# Side-chain changes at a nanobody interface with a Cohaesibacter Hpt domain

A surface that mixes hydrophobic, polar and charged groups poses a double problem: a binder must cover the greasy parts while replacing the hydrogen bonds to water that the polar parts give up. The site on this target, an Hpt domain-containing protein from Cohaesibacter, was such a surface, with leucine, valine and phenylalanine lying among histidine, glutamine, serine and charged residues, mostly on helices.

Target sequence: MDTQNCGLDLDHLARQTMGDEELQKQVLSLFVSHMSETMPRLVSASEEASQIAHSIKGSARGIGAWSVASAAEAVEKACGDRSSEILVLKGAVDRTMLEIASLLEKE

Starting nanobody (VHH) sequence: DVQLVESGGGLVQPGGSLRLSCAASGFTISTYTTGWFRQAPGKEREFIGAILRGLSSAFYAVSEWGRFTISRDNSKNTLYLQMNSLRPEDTAVYYCAATDGLGFDDSDDYDYWGQGTLVTVSS

In silico complex, binder last:
């Protein structure tokens, strides 16, 4: 059962898109593609990890993926070894992408 | 390397129209989220609207919907802001901004900025 959809704030997305459902789907698809492209770069990064995390945070805020945004901020602000923060972020991204996949398959 | 250059600002009478241009170089404009901000004297920079990377539709600050239109010409690598029904309150420096991310409505989301073009709406 869908518990609470805490990973994605659909009311926020609807406001940002003025209720345009097709635009909402395009934005969600774009987020999935962006995360798939960006997460491997973050995992392999060293000096650029904070900049990459900052970009993920902004992207997540844009679609209302608040748990992703919070986890990305933790990676952005981490000093030294940020492995645990990145692991938390990967979990949030994976859950959100599964939620998006479910939404995009719905008729 | 990455540059954004705004143009088209100037003096215009209330009720008039103006089209601003933002020429991009060093990147392909359609692969970046690009948008317009403005800053009136003594105020914080204000989001106007943006087109997300990979999309063709624009997102607008709610207060600006209906008077302002953002468009992009990929063949000219240029973003436009068409402003209609201008009022003295629209007097500001207008900025173009870009990022390769998807954040779009906060100035902190953008990595690259133009130097701005002044629009003065006065009788």
């Amino acid at each position: 059962m869908d518990t609470q959809n805490c990973g994605l704030d659909l009311d926020h997305l609807a406001r940002q898109t003025m209720g345009d459902e097709e635009l909402q789907k395009q934005v969600l698809s774009l987020f999935v593609s962006h995360m798939s492209e960006t997460m491997p770069r973050l995992v392999s990064a060293s000096e650029e990890a904070s900049q990459i995390a900052h970009s993920i945070k902004g992207s997540a805020r844009g679609i209302g993926a608040w748990s992703v945004a919070s986890a990305a901020e933790a990676v952005e602000k981490a000093c030294g070894d940020r492995s645990s923060e990145i692991l938390v972020l990967k979990g949030a991204v994976d859950r959100t992408m599964l939620e998006i996949a479910s939404l995009l398959e719905k008729e | 390397d990455v540059q954004l250059v705004e143009s088209g600002g100037g003096l215009v009478q209330p009720g008039g129209s103006l089209r601003l241009s933002c020429a991009a170089s060093g990147f392909t404009i359609s692969t970046y989220t690009t948008g317009w901000f403005r800053q009136a004297p003594g105020k914080e920079r204000e989001f106007i609207g943006a087109i997300l990377r990979g999309l063709s539709s624009a997102f607008y600050a709610v207060s600006e919907w209906g008077r302002f239109t953002i468009s992009r010409d990929n063949s000219k690598n240029t973003l436009y802001l068409q402003m209609n029904s201008l009022r003295p309150e629209d007097t500001a420096v207008y900025y173009c901004a870009a990022t390769d991310g998807l954040g779009f409505d906060d100035s902190d989301d953008y990595d690259y900025w133009g130097q701005g073009t002044l629009v003065t709406v006065s009788s």

All structures and binding outcomes here were predicted from modelled interfaces, and none was measured. Numbering runs sequentially along each chain and follows no antibody scheme.

The starting binder met the target mainly through its CDR2 and CDR3 loops. At each step, a script changed the best binder so far, called the reference.

## 1. G103R/D105R

Both changes lay in CDR3, where Gly103 had grazed target Gly58 and Ser59, and Asp105 had formed a hydrogen bond with target Gln16 and a salt bridge with target Arg61. The binder with G103R/D105R was predicted to bind far less avidly than the reference, so the starting design was kept. The variant could not be placed reliably. A long cationic side chain at binder position 103 may have fitted poorly near target Arg61, although neither change was isolated.

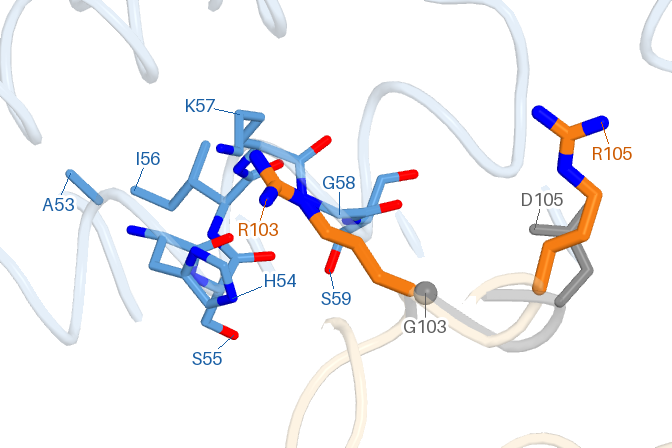
G103R/D105R laid onto the earlier pose near target His54, Ser55, Gly58 and Ser59, with old side chains in gray, new ones in orange and target residues in blue. Each close-up shows one of several predicted models, with close polar atoms joined by dashes; the text counts only contacts that most of the models share.

## 2. D100S

Asp100 in CDR3 had made only glancing contact with target His34 and Ser55. The D100S variant's predicted affinity stayed about level with the reference, and the change was not adopted. Ser100 still brushed target His34, and binder Leu52 gained contact with target Leu30. The carboxylate probably contributed little in this pose.

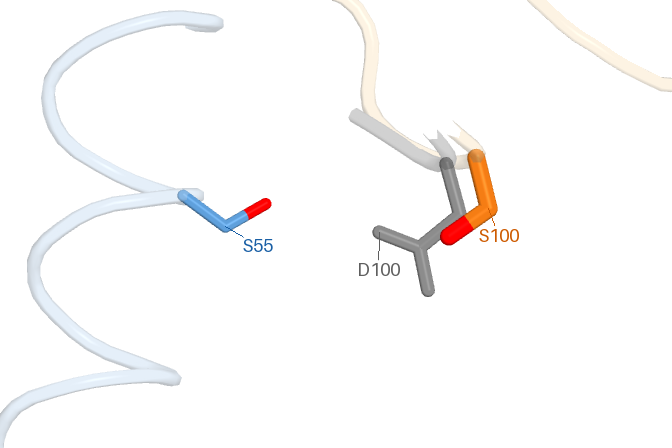
D100S beside target Ser55.

## 3. L55Y/D108I

Leu55 in CDR2 had rested against target Leu30, while the backbone of CDR3 Asp108 had hydrogen-bonded to target His54. With L55Y/D108I, modelled binding became much worse, and the reference stood. No dependable pose emerged. Tyrosine may have been too bulky beside target Leu30, or the β-branched isoleucine may have distorted CDR3.

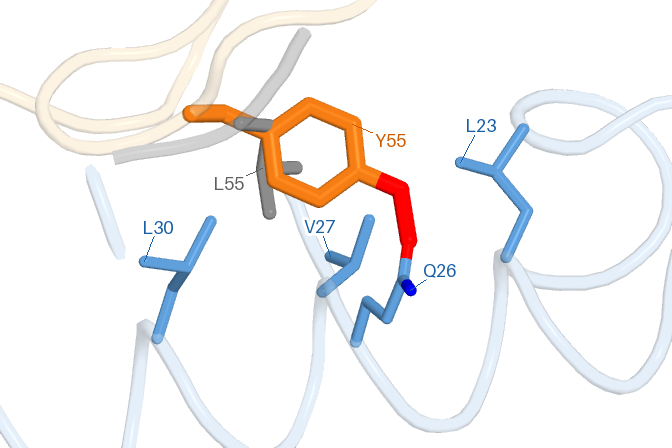
L55Y with target Leu23, Gln26, Val27 and Leu30.

## 4. L55F/D105N

This step replaced binder Leu55, the neighbour of target Leu30, and binder Asp105, the partner of target Gln16 and Arg61. Once L55F/D105N was made, recognition of the target was predicted to deteriorate sharply, and the pair was dropped. The binding geometry was again uncertain. Two poor results with aromatic rings at binder position 55 suggested limited room there, but each ring had come with a second change.

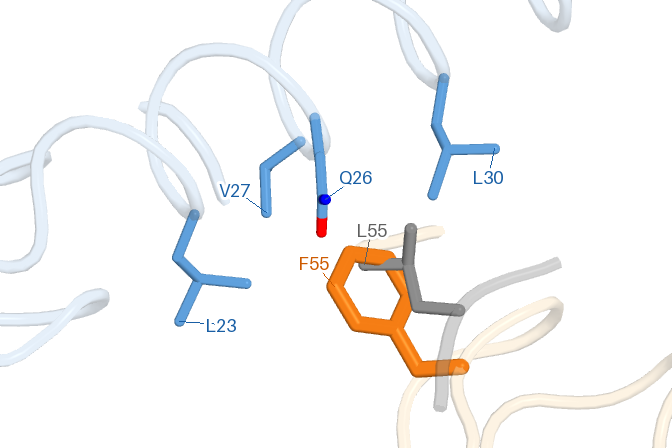
L55F with target Leu23, Gln26, Val27 and Leu30.

## 5. R53G/S57K/G101L

In CDR2, Arg53 had formed a salt bridge with target Glu37, and Ser57 had skimmed target Leu23. Gly101 in CDR3 had lightly touched target His34, Ser55 and Ser59. For a binder carrying R53G/S57K/G101L, affinity was expected to fall, so the reference was retained.

The pose shifted, leaving Gly53 just reaching target Leu30 and Leu101 without a steady partner. Lys57 paired with target Asp20 and binder Phe104 met target Val27, but binder Phe59 lost its packing against target Gln16, Thr17 and Leu23. The new contacts apparently did not make up for the lost ones.

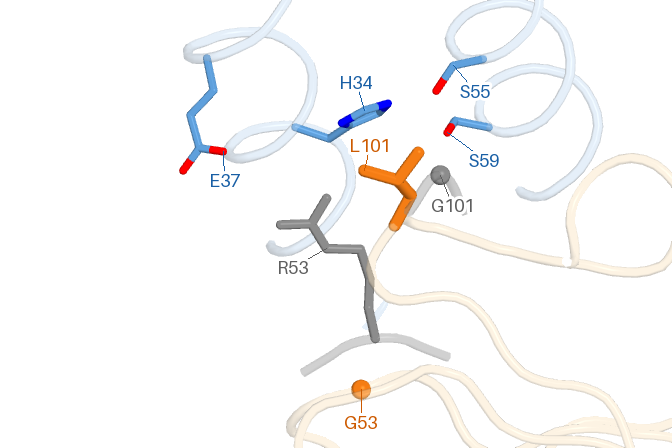
R53G/G101L with target His34, Glu37, Ser55 and Ser59.

## 6. R53A/G101R/L102Y

Binder Arg53, paired with target Glu37, and the lightly engaged Gly101 changed together with CDR3 Leu102. That leucine had nestled among target Leu30, Phe31, His34 and Ser59, with its backbone hydrogen-bonded to the serine. The binder with R53A/G101R/L102Y was predicted to bind less avidly than the reference and was set aside. Its placement was unresolved, so a lost salt bridge and crowding around CDR3 both remained plausible causes.

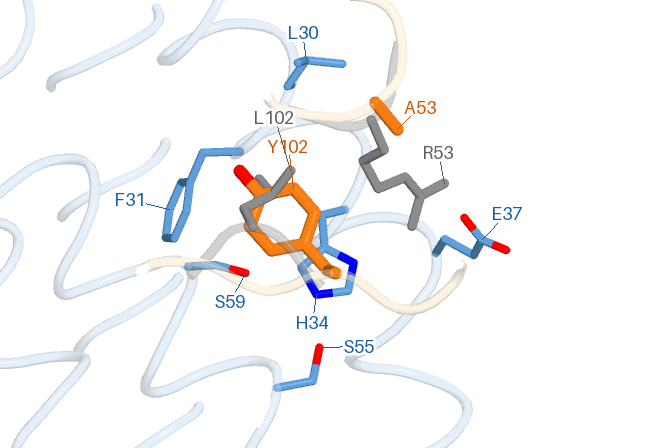
R53A/L102Y with target Leu30, Phe31, His34, Glu37 and Ser59.

## 7. D100S/D105R/S107P

Within CDR3, Asp100 had grazed target His34 and Ser55, Asp105 had engaged target Gln16 and Arg61, and Ser107 had lacked a steady contact. The D100S/D105R/S107P variant's predicted affinity rose above that of the starting design, making it the new reference.

In a shifted pose, Ser100 hydrogen-bonded to target Ser55 through both backbone and side chain, Arg105 lay against target Gln16 and Met18, and Pro107 had no lasting partner. Binder Asp111 gained a hydrogen bond to target His54. Packing was lost between binder Phe59 and target Gln16 and Thr17, and between binder Leu102 and target His34.

Because D100S alone had been neutral, the gain probably needed at least one of the other changes. Arginine's long aliphatic stem can cover a methionine and proline can stiffen a loop, but their shares could not be separated.

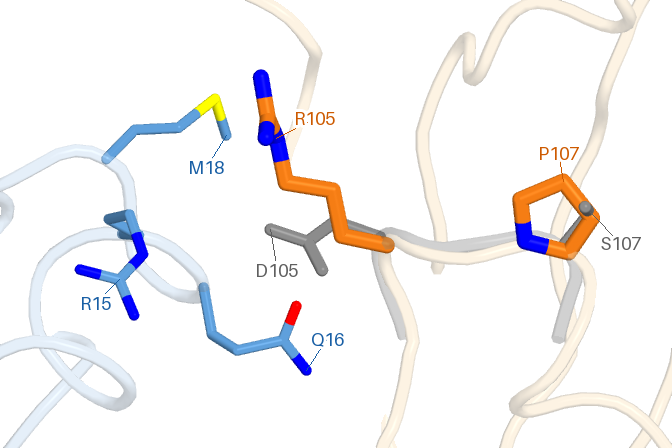
D105R/S107P with target Arg15, Gln16 and Met18, the old binder laid onto the new pose.

## 8. R53Q

In the new reference, binder Arg53 had lain against target His34 and hydrogen-bonded to it. With R53Q, computed binding got worse, and arginine was kept. Gln53 made only faint contact with target Leu30, His34 and Ser59. Glutamine can also form hydrogen bonds, so this single change suggested that arginine's reach or flat, charged guanidinium group mattered.

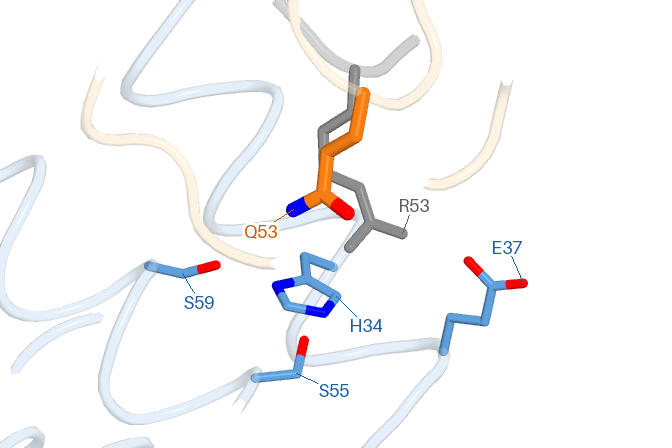
R53Q with target His34, Glu37, Ser55 and Ser59.

## 9. L102F

Binder Leu102 had fitted against target Leu30, Phe31 and Ser59, retaining its backbone hydrogen bond to the serine. Once L102F was made, recognition was predicted to deteriorate greatly, and leucine stayed. The model gave no trustworthy pose. Since both residues are hydrophobic, the likely difficulty was the size and shape of the rigid ring.

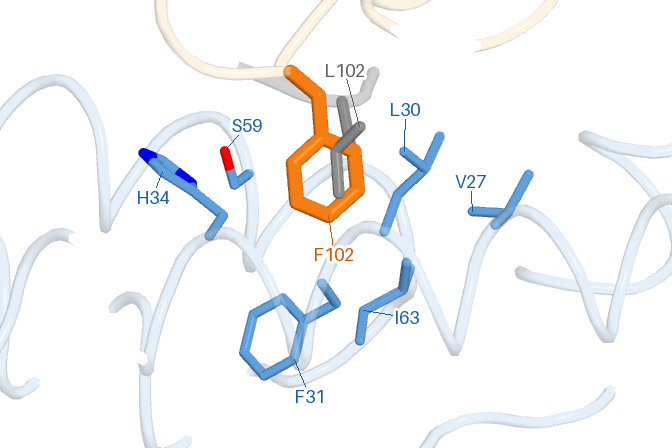
L102F among target Val27, Leu30, Phe31, His34, Ser59 and Ile63.

## 10. R53Q/F104E/D106R

Binder Arg53 had engaged target His34, CDR3 Phe104 had brushed target Gln16 and Leu23, and CDR3 Asp106 had no steady contact in this reference. For a binder carrying R53Q/F104E/D106R, affinity was expected to fall steeply, and none of the changes was kept. No pose could be assigned with confidence. The loss exceeded that of R53Q alone, perhaps because Glu104 brought charge toward target Leu23 or Arg106 repelled target Arg61.

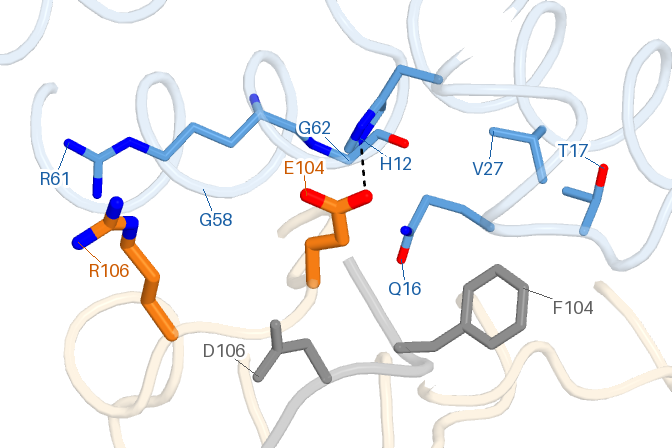
F104E/D106R with target His12, Gln16, Val27 and Arg61.

## 11. G101L/L102T/R105D

In CDR3, Gly101 had skimmed target Ser55, Gly58 and Ser59, Leu102 had sat against target Leu30, Phe31 and Ser59, and Arg105 had covered target Gln16 and Met18. The G101L/L102T/R105D variant's predicted affinity sank far below the reference, which remained in place.

The binder moved, with Thr102 meeting target His34 and neither Leu101 nor Asp105 holding a contact. Binder Phe59 and Tyr60 gained contacts around target Gln16 and Met18, but the hydrogen bonds from binder Ser100 and Asp111 disappeared. Disengagement of CDR3 probably outweighed the gains elsewhere.

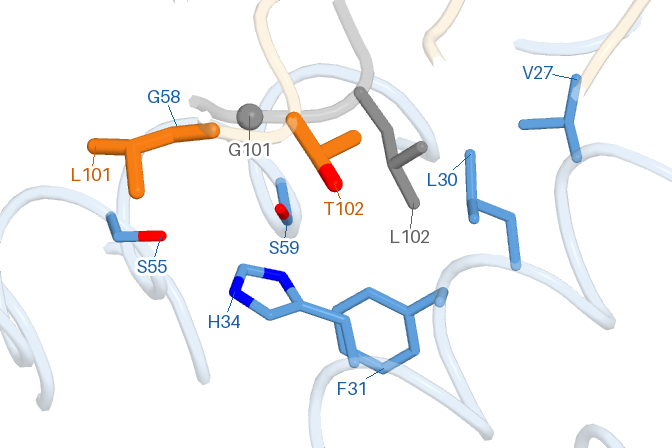
G101L/L102T with target Leu30, Phe31, His34, Ser55, Gly58 and Ser59.

## 12. G103N

Binder Gly103 had only lightly touched target Gln16, Gly58 and Gly62. The binder with G103N was predicted to bind more avidly than the reference and replaced it.

Asn103 hydrogen-bonded to target His12 and Gln16 and settled against target Arg61 and Gly62. The backbone of binder Leu102 gained hydrogen bonds to target Gln16 and Gly58, and binder Arg105 gained one to the backbone of target Gln16. A compact, neutral amide that both donates and accepts hydrogen bonds probably suited this polar spot better than the arginine of step 1.

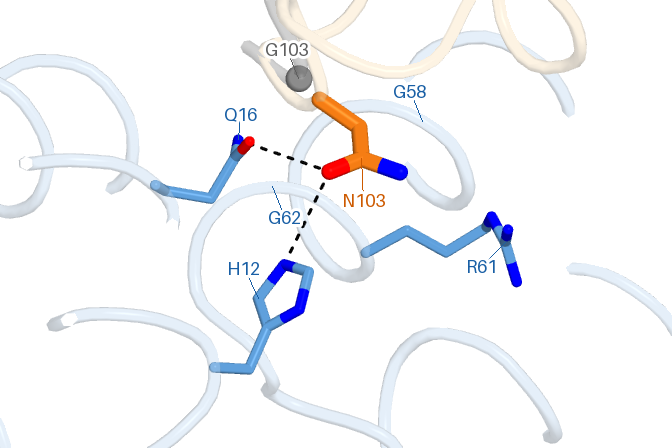
G103N with target His12, Gln16, Gly58, Arg61 and Gly62.

## 13. L55A/A58G

In CDR2, Leu55 had leaned on target Leu30, whereas Ala58 had no persistent target contact. The L55A/A58G variant's predicted affinity rose above the reference, and both changes were carried forward.

Ala55 scarcely reached target Leu30, and binder Gly58 remained unengaged. New hydrogen bonds ran from the backbone of binder Asn103 to that of target Gly58, and from the backbone of binder Arg105 to target Gln16. Contacts at the changed positions did not explain the gain, though a trimmer CDR2 may have let CDR3 seat more closely.

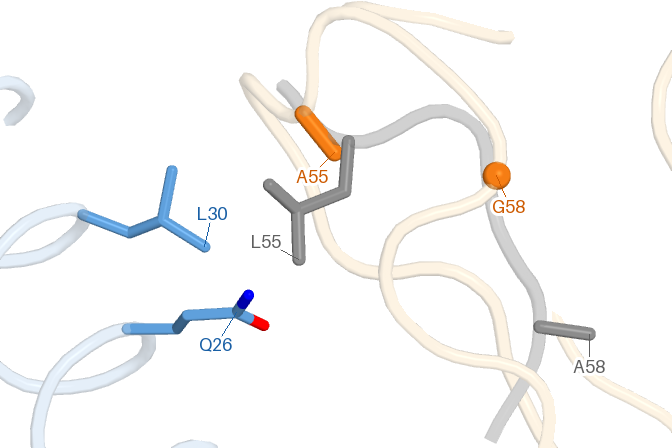
L55A/A58G with target Gln26 and Leu30.

## 14. G101L

Binder Gly101 had made slight contact with target Ser55, Gly58 and Ser59. With G101L alone, predicted binding became much worse, so glycine was retained. Leu101 pressed against target Ser55 and Gly58, and binder Phe104 reached target Val27. However, binder Ser100 lost its packing against target Ser55, and hydrogen bonds broke between binder Leu102 and target Gly58 and between binder Asn103 and target His12. The added side chain probably wedged the loop away from the helix.

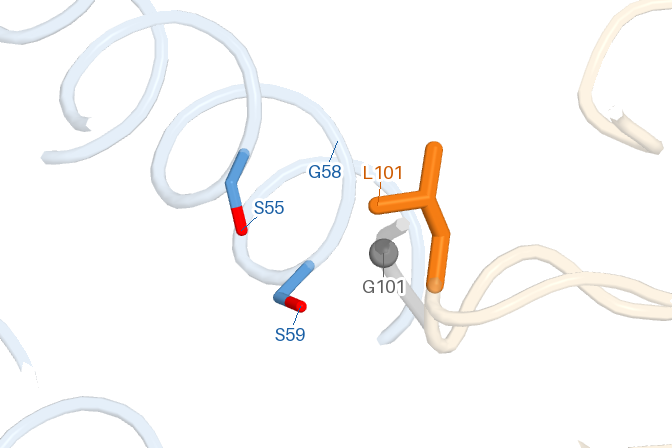
G101L with target Ser55, Gly58 and Ser59.

## 15. L52M/F104L

Leu52 in CDR2 had contacted target Leu30, and Phe104 in CDR3 had rested on target Gln16. For a binder carrying L52M/F104L, affinity was expected to fall sharply, and the reference was unchanged.

Met52 reached target Val27 and Leu30, and Leu104 still met target Gln16. Yet the backbone of binder Leu102 switched from target Gln16 and Gly58 to target Ser59, and binder Asn103 lost its bond to target His12. One or both of these conservative changes apparently disturbed the neighbouring polar network.

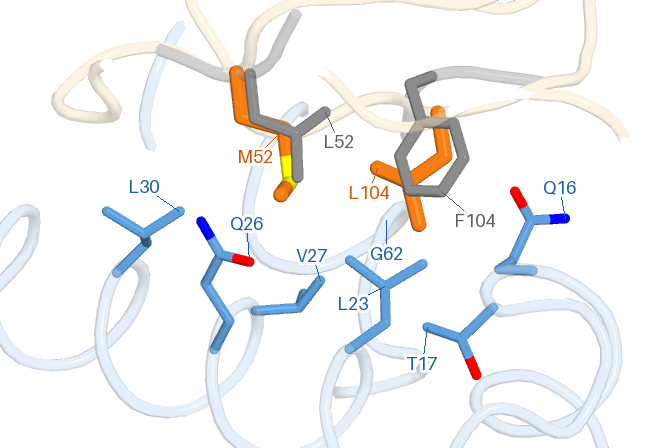
L52M/F104L with target Gln16, Leu23, Val27 and Leu30.

## 16. F59V/G101S/D109A

Phe59 in CDR2 had grazed target Leu23. In CDR3, Gly101 had skimmed target Ser55, Gly58 and Ser59, and Asp109 had lain against target Arg61 in a salt bridge. The binder with F59V/G101S/D109A was predicted to bind far less avidly than the reference and was discarded.

Val59 contacted target Leu23 and Ser101 met target Gly58 and Ser59, but Ala109 had no steady partner. Although binder Arg53 regained target Glu37, the backbone of binder Leu102 again traded target Gln16 and Gly58 for Ser59. The missing carboxylate and added bulk at binder position 101 were both plausible causes.

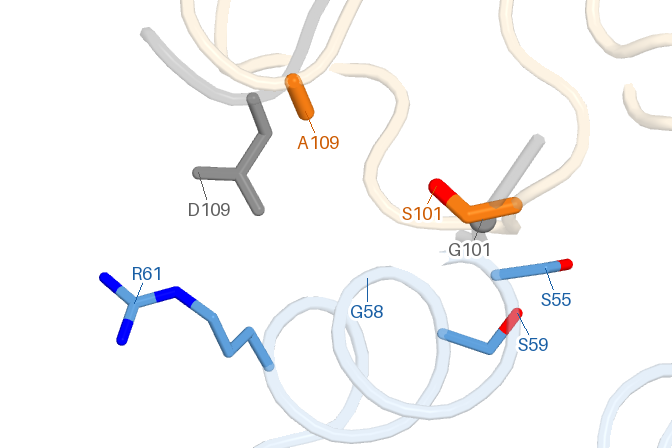
G101S/D109A with target Ser55, Gly58, Ser59 and Arg61.

## The final design and the target's preferences

The best design came from step 13. It carried L55A/A58G/D100S/G103N/D105R/S107P and was predicted, with a confidently modelled interface, to bind far better than the starting nanobody.

Final sequence: DVQLVESGGGLVQPGGSLRLSCAASGFTISTYTTGWFRQAPGKEREFIGAILRGASSGFYAVSEWGRFTISRDNSKNTLYLQMNSLRPEDTAVYYCAATSGLNFRDPDDYDYWGQGTLVTVSS

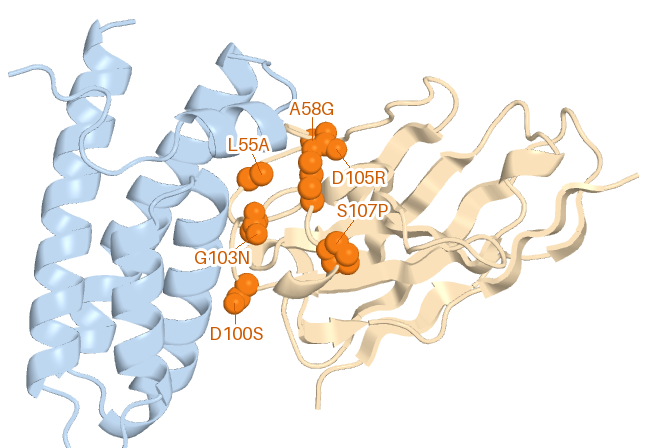
The whole final complex, with the target in pale blue, the binder in pale orange and side chains that differ from the start as orange spheres.

The predictions favored an interface carried by a closely seated CDR3. At its centre were glycine at binder position 101, leucine at 102 against target Leu30, Phe31 and Ser59, and asparagine at 103 bonding to target His12 and Gln16. The latter two also made backbone hydrogen bonds to target Gly58.

Around this core, the favored binder placed Ser100 on target Ser55, Phe104 on target Gln16, and Arg105 across target Gln16 and Met18. Its Asp106 and Asp109 paired with target Arg61, and its Asp111 with target His54, although their individual importance was not established. In CDR2, the models favored arginine at 53 against target His34, with Leu52 and a small residue at 55 beside target Leu30.

Single changes argued against leucine at binder position 101, phenylalanine at 102 and glutamine at 53. Combined changes argued, less directly, against aromatic rings at 55, arginine at 103, replacement of Phe104 and loss of Asp106 or Asp109. Added hydrophobic contact was not favored when it came at the cost of the CDR3 hydrogen bonds.